# Editing a nanobody against a bacterial head-tail adaptor protein

Target, a bacterial head-tail adaptor protein: MLRSGDLNKLIDIQAQTKASDSMGGFTTTWTTLAANVAAAIWDATSNERNQANATTLIITHRVRIRYRSIFRSAWRLKFGNRYFSIVSVVNPGEKNEYLDLFCKEAA

Starting nanobody binder, numbered sequentially: QVQLVESGGGLVQPGGSLRLSCAASGFAISGYLVGWYRQAPGKQRELVARFLGDPSLNYADSVKGRFTISGDNAKNTVYLQMNSLKPEDTAVYYCNALVDDEDDPGVLEAYWGQGTQVTVSS

Predicted starting complex, target first:
Amino acid sequence: MLRSGDLNKLIDIQAQTKASDSMGGFTTTWTTLAANVAAAIWDATSNERNQANATTLIITHRVRIRYRSIFRSAWRLKFGNRYFSIVSVVNPGEKNEYLDLFCKEAA
Amino acid sequence: QVQLVESGGGLVQPGGSLRLSCAASGFAISGYLVGWYRQAPGKQRELVARFLGDPSLNYADSVKGRFTISGDNAKNTVYLQMNSLKPEDTAVYYCNALVDDEDDPGVLEAYWGQGTQVTVSS
Repeated sequence: MLRSGDLNKLIDIQAQTKASDSMGGFTTTWTTLAANVAAAIWDATSNERNQANATTLIITHRVRIRYRSIFRSAWRLKFGNRYFSIVSVVNPGEKNEYLDLFCKEAA
Repeated sequence: QVQLVESGGGLVQPGGSLRLSCAASGFAISGYLVGWYRQAPGKQRELVARFLGDPSLNYADSVKGRFTISGDNAKNTVYLQMNSLKPEDTAVYYCNALVDDEDDPGVLEAYWGQGTQVTVSS
């Protein structure tokens, strides 16, 4: 069972948002949706990397947060100056207790 | 077309309460991210609270325990209940919605209301 003390890192959840420019077009920026979210961060296991590589996906980290009913894989995580794109979102057992986010760290 | 209309601002004494409303049209609040920002004079606009469609809500540290965001899907309206108000809560409060962009998958488009003034002063 995951306990809140096990979520000992703070991350920001971000999404790209569209803003109008003065020339009739749009620019995109990363907007923080939630700040200082408690998280656990692990390096991806050999099994997680092997399964991802078999589908041509790259996974570097697994990140766990408390359950949120709205979370989209197009979002990203910010951990200090490090950024993680989200490859998949898993609600283990459909229990609505936490989300596992399988991530690729940006270079 | 997406529209957001805030109401409920005003002048209140320290320790008082206000309830802000944001009536939404053009989208269903249950499927999107709706929240409140505020901007005090001389400061940048800051996120106060975001309604994420469930009870696991995100609040600014300065308002935790005093403010509560909630939604009424039937009225398509998001509320901010503000209790134990302090002079530092004085600001223009803006409703914000982040809605899926039709043309760019994974990108959100931001919509803002006109703002409602909250003034906390003795």

Every structure and binding effect described here is computed, not measured.

## The binder's CDR3 edge and CDR2 face

Is L98→F with G106→Y and L108→P predicted to favour binding? No, it is strongly unfavourable. Binder L108 originally pairs its backbone with target Q16 and K18, and the variant cannot be placed reliably. Proline lacks a backbone NH, which may break that pairing.

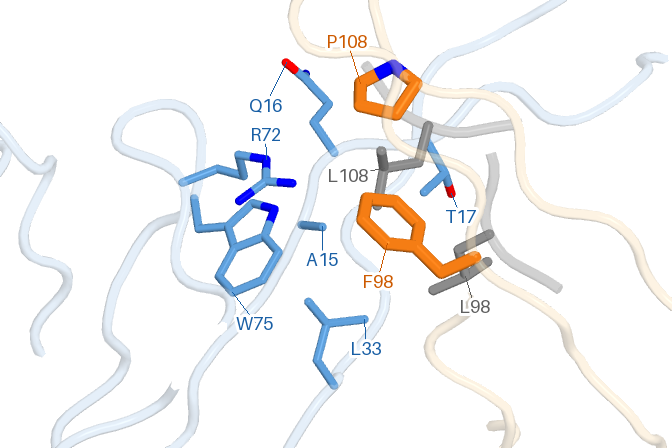
L108→P and L98→F (old side chains gray, new orange) near target Q16 and T17 (blue). In every panel, a dashed line is a polar contact in that particular model; the text follows the consensus of the predictions, so the two can differ.

Should R50→L with L52→F and L108→R bind more tightly than the starting design? No, far less tightly, by prediction. No dependable binding geometry emerges. One possible cost is that leucine cannot reproduce binder R50's hydrogen bond to the backbone of target L33.

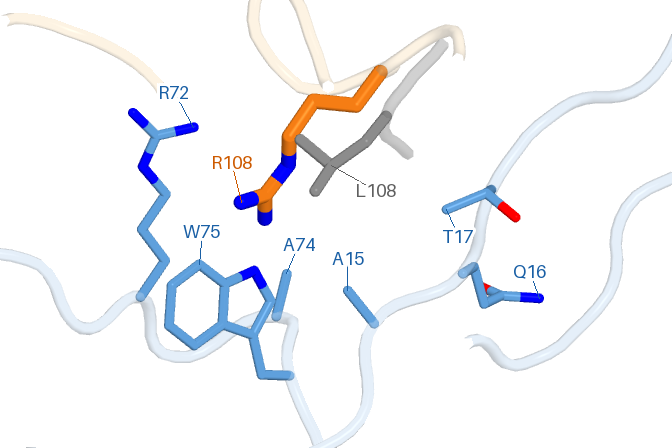
L108→R, laid onto the earlier design's pose, near target A15 and R72.

Does predicted binding survive G53→S, N58→M and L108→T intact? No, it weakens greatly. Beforehand, binder G53 and N58 hydrogen-bond to target S69 and A35 respectively, while binder L108 rests against target A15. Afterwards the placement is too uncertain to identify a cause.

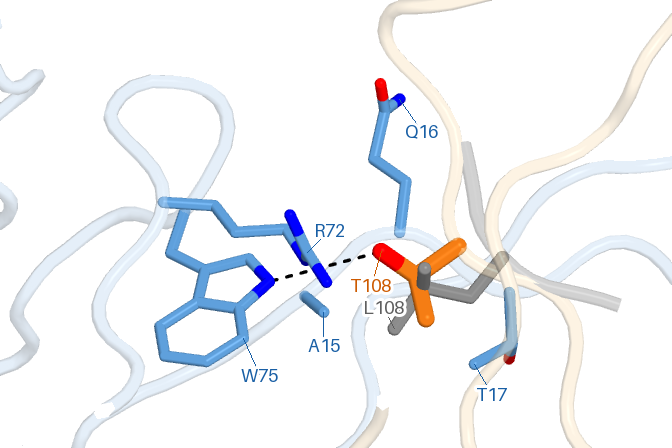
L108→T near target A15, Q16 and T17.

Is L98→Y with V107→A and L108→Y a predicted downgrade? Yes, a large one, so the starting design stays. The original side chains cover target A15 through K18. The tyrosines may be too bulky and the alanine too small, but there is no trustworthy complex to confirm it.

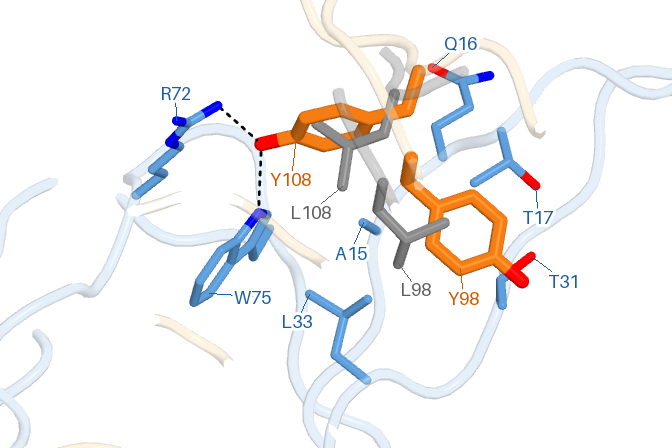
L108→Y and L98→Y near target A15, T17 and W75.

Is L52→F with N58→Y a favourable change? Yes, predicted binding improves, and both edits carry forward. Binder L52 only grazes the target, whereas F52 reaches target L33, A34 and W75. Binder Y58 lies against target A34 and A35, giving up asparagine's hydrogen bond. Added aromatic surface plausibly suits this nonpolar patch.

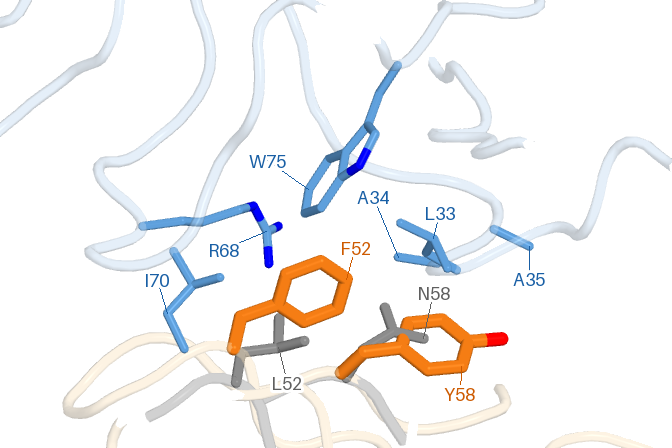
L52→F and N58→Y near target L33, A34, A35 and W75.

Do Y32→R, D100→S and L108→I tighten predicted binding over the best design so far? No, they loosen it greatly. Binder position 32 stays peripheral, but serine forfeits the salt bridge to target R72. Isoleucine keeps the backbone bond to target K18 while losing Q16 and A15. New contacts from binder Y37 and V107 apparently cannot compensate.

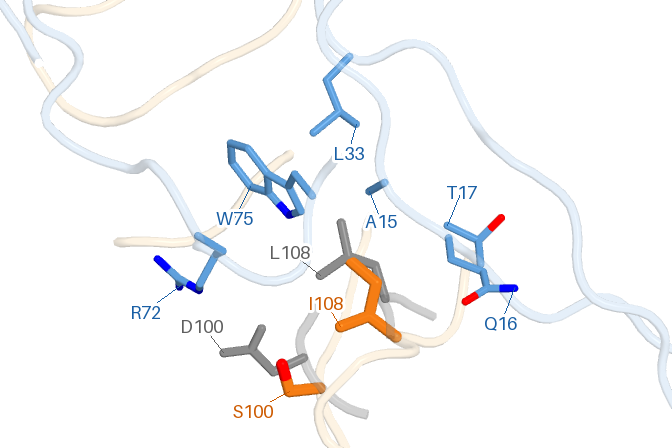
L108→I and D100→S near target A15, Q16 and R72.

Does modelled binding withstand R50→Y and G106→H? No, it falls sharply. The binder finds no convincing position. Losing arginine's bond to the backbone of target L33 could matter, as could crowding where glycine skims target Q16 and A74.

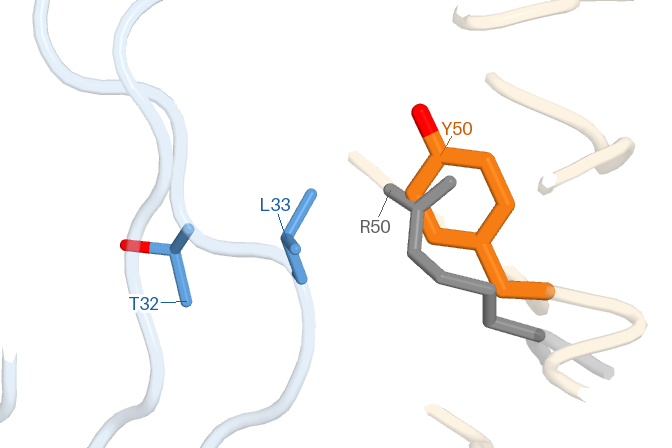
R50→Y near target T32 and L33.

## Around target K18 and the R68–I70 loop

Should G106→D with E109→Y and A110→P count as a downgrade? No, it is a predicted upgrade, and these edits are kept. Positions with little previous contact now engage: binder D106 meets target A74, binder Y109 lies against target K18 and F26, and binder P110 also meets that lysine. The rings may suit lysine's long hydrocarbon stem. Elsewhere, binder L57 gains a hydrogen bond to target R68, while binder L108 leaves target A15.

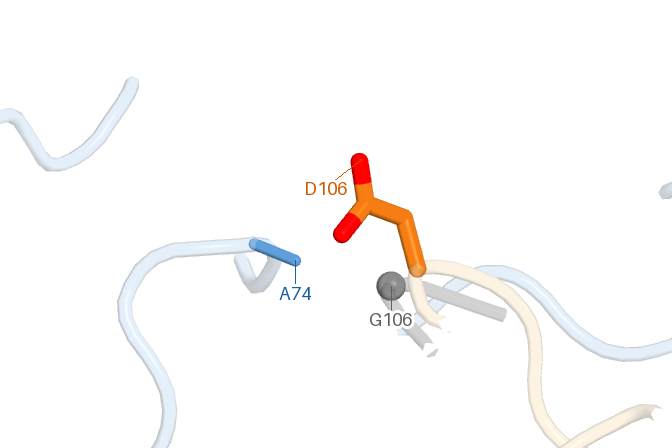
G106→D beside target A74.

Is L57→W with L108→S expected to help binding? No, it is unfavourable. Tryptophan retains the backbone bond to target R68, adds a bond to I70, and presses against target L33, R68 and W75. Serine preserves the pairing with target Q16 and K18. Lost leucine bulk or rearranged packing by binder L33 and F52 may offset the gains, but the contacts do not settle it.

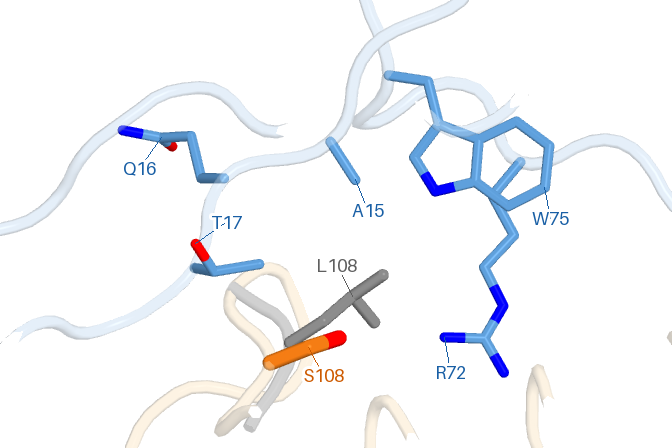
L108→S near target A15, Q16 and W75.

Does G53→Y with V107→S and Y109→E bind more tightly than the best design so far? No, it is predicted to bind far less tightly. Serine keeps target Q16 but loses T17 and T28, and glutamate keeps target K18 but loses F26, suggesting that nonpolar coverage matters. The backbone of binder Y53 bonds to target S69, yet neighbouring hydrogen bonds to that loop disappear.

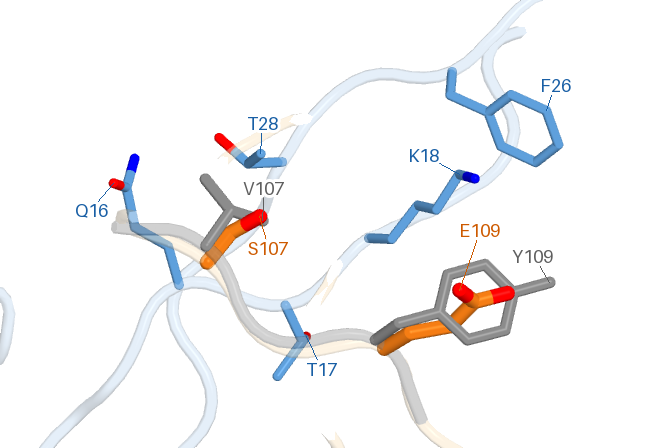
V107→S and Y109→E near target T17, K18, F26 and T28.

Does computed binding come through Y32→H, L98→H and D103→P intact? No, it weakens greatly. The histidines roughly preserve the old contacts with target I70 and T17. Proline, however, removes a salt bridge to target K18, and binder D101 also loses hold of that lysine. Lost charge pairing is a plausible cause.

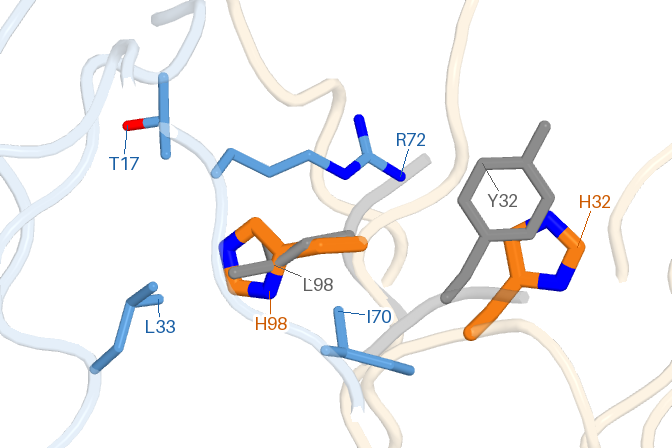
L98→H and Y32→H near target T17 and I70.

Is F52→L with Y58→S a step down from the best design so far? Yes, a predicted downgrade. Binder F52 spans target L33, A34, R68 and W75, with backbone bonds to S69 and I70, whereas leucine retains only target L33. Serine keeps target A34 but loses A35. This supports the value of the aromatic pair without separating its members.

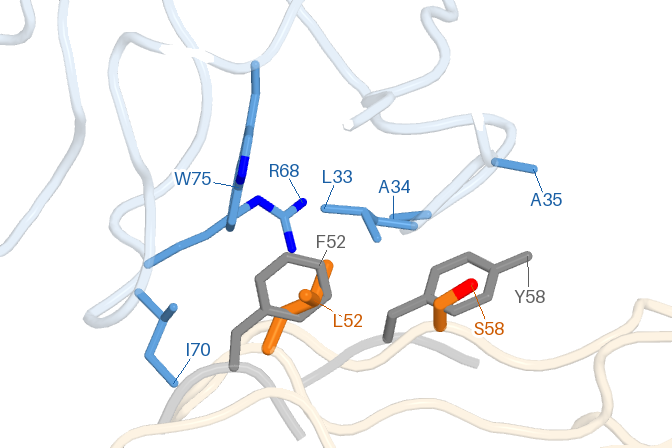
F52→L and Y58→S near target L33, A34, A35 and W75.

Are A28→T, P55→D and S56→P favourable together? Yes, predicted binding improves, and they carry forward. Binder P55 hardly reaches the target, but D55 hydrogen-bonds to the backbone and side chain of target S69, as suits a carboxylate. That may outweigh losing binder S56's contacts with target R68 and S69. Binder position 28 remains out of steady contact, and binder F52 shifts from target L33 and A34 onto I70.

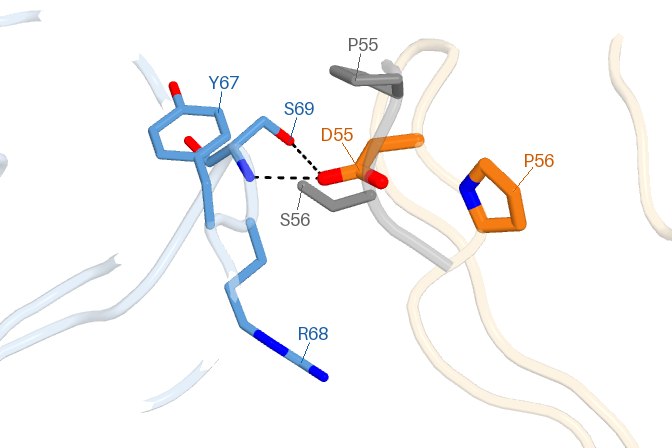
P55→D and S56→P near target Y67, R68 and S69.

## Along the target's Q16–K18 strand

Should D106→N with L108→N bind more tightly than the best design so far? No, far less tightly, by prediction. Binder N106 still touches target A74. Binder N108 keeps the backbone pairing and adds contacts with target Q16 and T17, although binder V107 loses target T28. These contacts do not readily explain so large a drop.

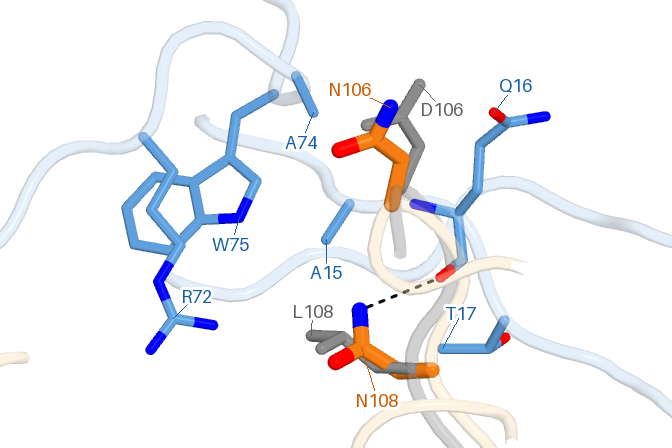
L108→N and D106→N near target Q16, T17 and A74.

Does predicted binding survive F52→M, L98→Q and V107→F? No, it deteriorates badly. Binder F52 previously sits against target I70, and binder V107 against target Q16, T17 and T28, with binder L98 marginal. Phenylalanine may overfill valine's site, but the variant's placement is unresolved.

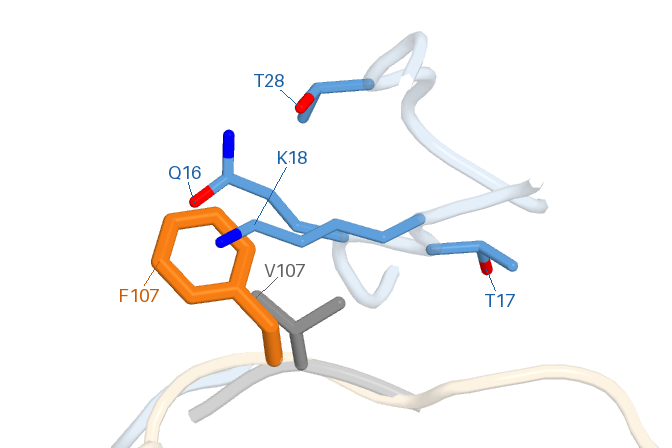
V107→F near target Q16, T17 and T28.

Is Y58→L with V107→D and Y109→L a predicted downgrade? Yes, a large one. Binder L58 keeps target A34 and A35. Aspartate trades valine's packing for target K18, binder L109 misses target F26, and binder D55 releases target S69. A salt bridge gained between binder D104 and target K18 seems insufficient to compensate.

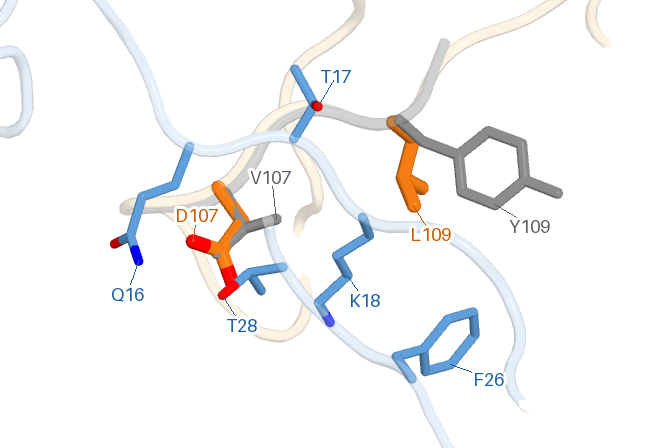
V107→D and Y109→L near target K18, F26 and T28.

## The whole interface

The best design overall carries A28→T, L52→F, P55→D, S56→P, N58→Y, G106→D, E109→Y and A110→P, and is predicted to bind far better than the start.

Its sequence: QVQLVESGGGLVQPGGSLRLSCAASGFTISGYLVGWYRQAPGKQRELVARFFGDDPLYYADSVKGRFTISGDNAKNTVYLQMNSLKPEDTAVYYCNALVDDEDDPDVLYPYWGQGTQVTVSS

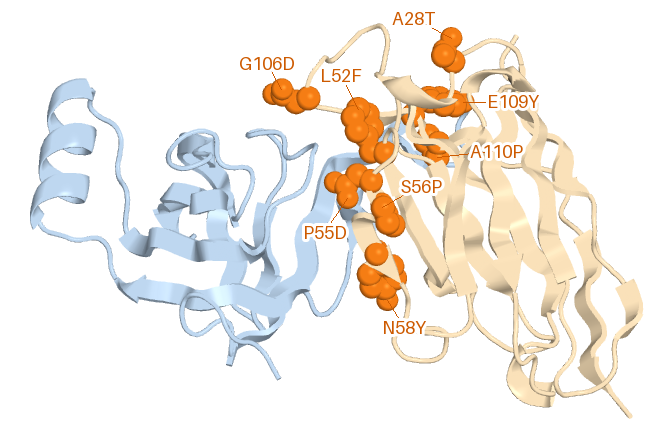
The final complex, with the target pale blue, the binder pale orange and side chains that differ from the start as orange spheres.

In the binder's CDR3, the predictions favour V107 for compact nonpolar packing and L108 for backbone pairing along the target's Q16–K18 strand. They also favour an aromatic at binder 109 against target K18 and F26, and acids at binder 100 and 101 facing target R72 and K18.

In CDR2, they favour aromatics at binder 52 and 58, against target I70 and A34–A35. Polar support comes from binder R50, bonding to the backbone of target T32 and L33, and binder D55, bonding to target S69.

The predictions argue against replacing binder R50, L98, V107 or L108, removing the interface aromatics, or giving up the acids that form salt bridges. Because every design combines edits, these preferences remain inferences, and no single edit earns the credit or blame.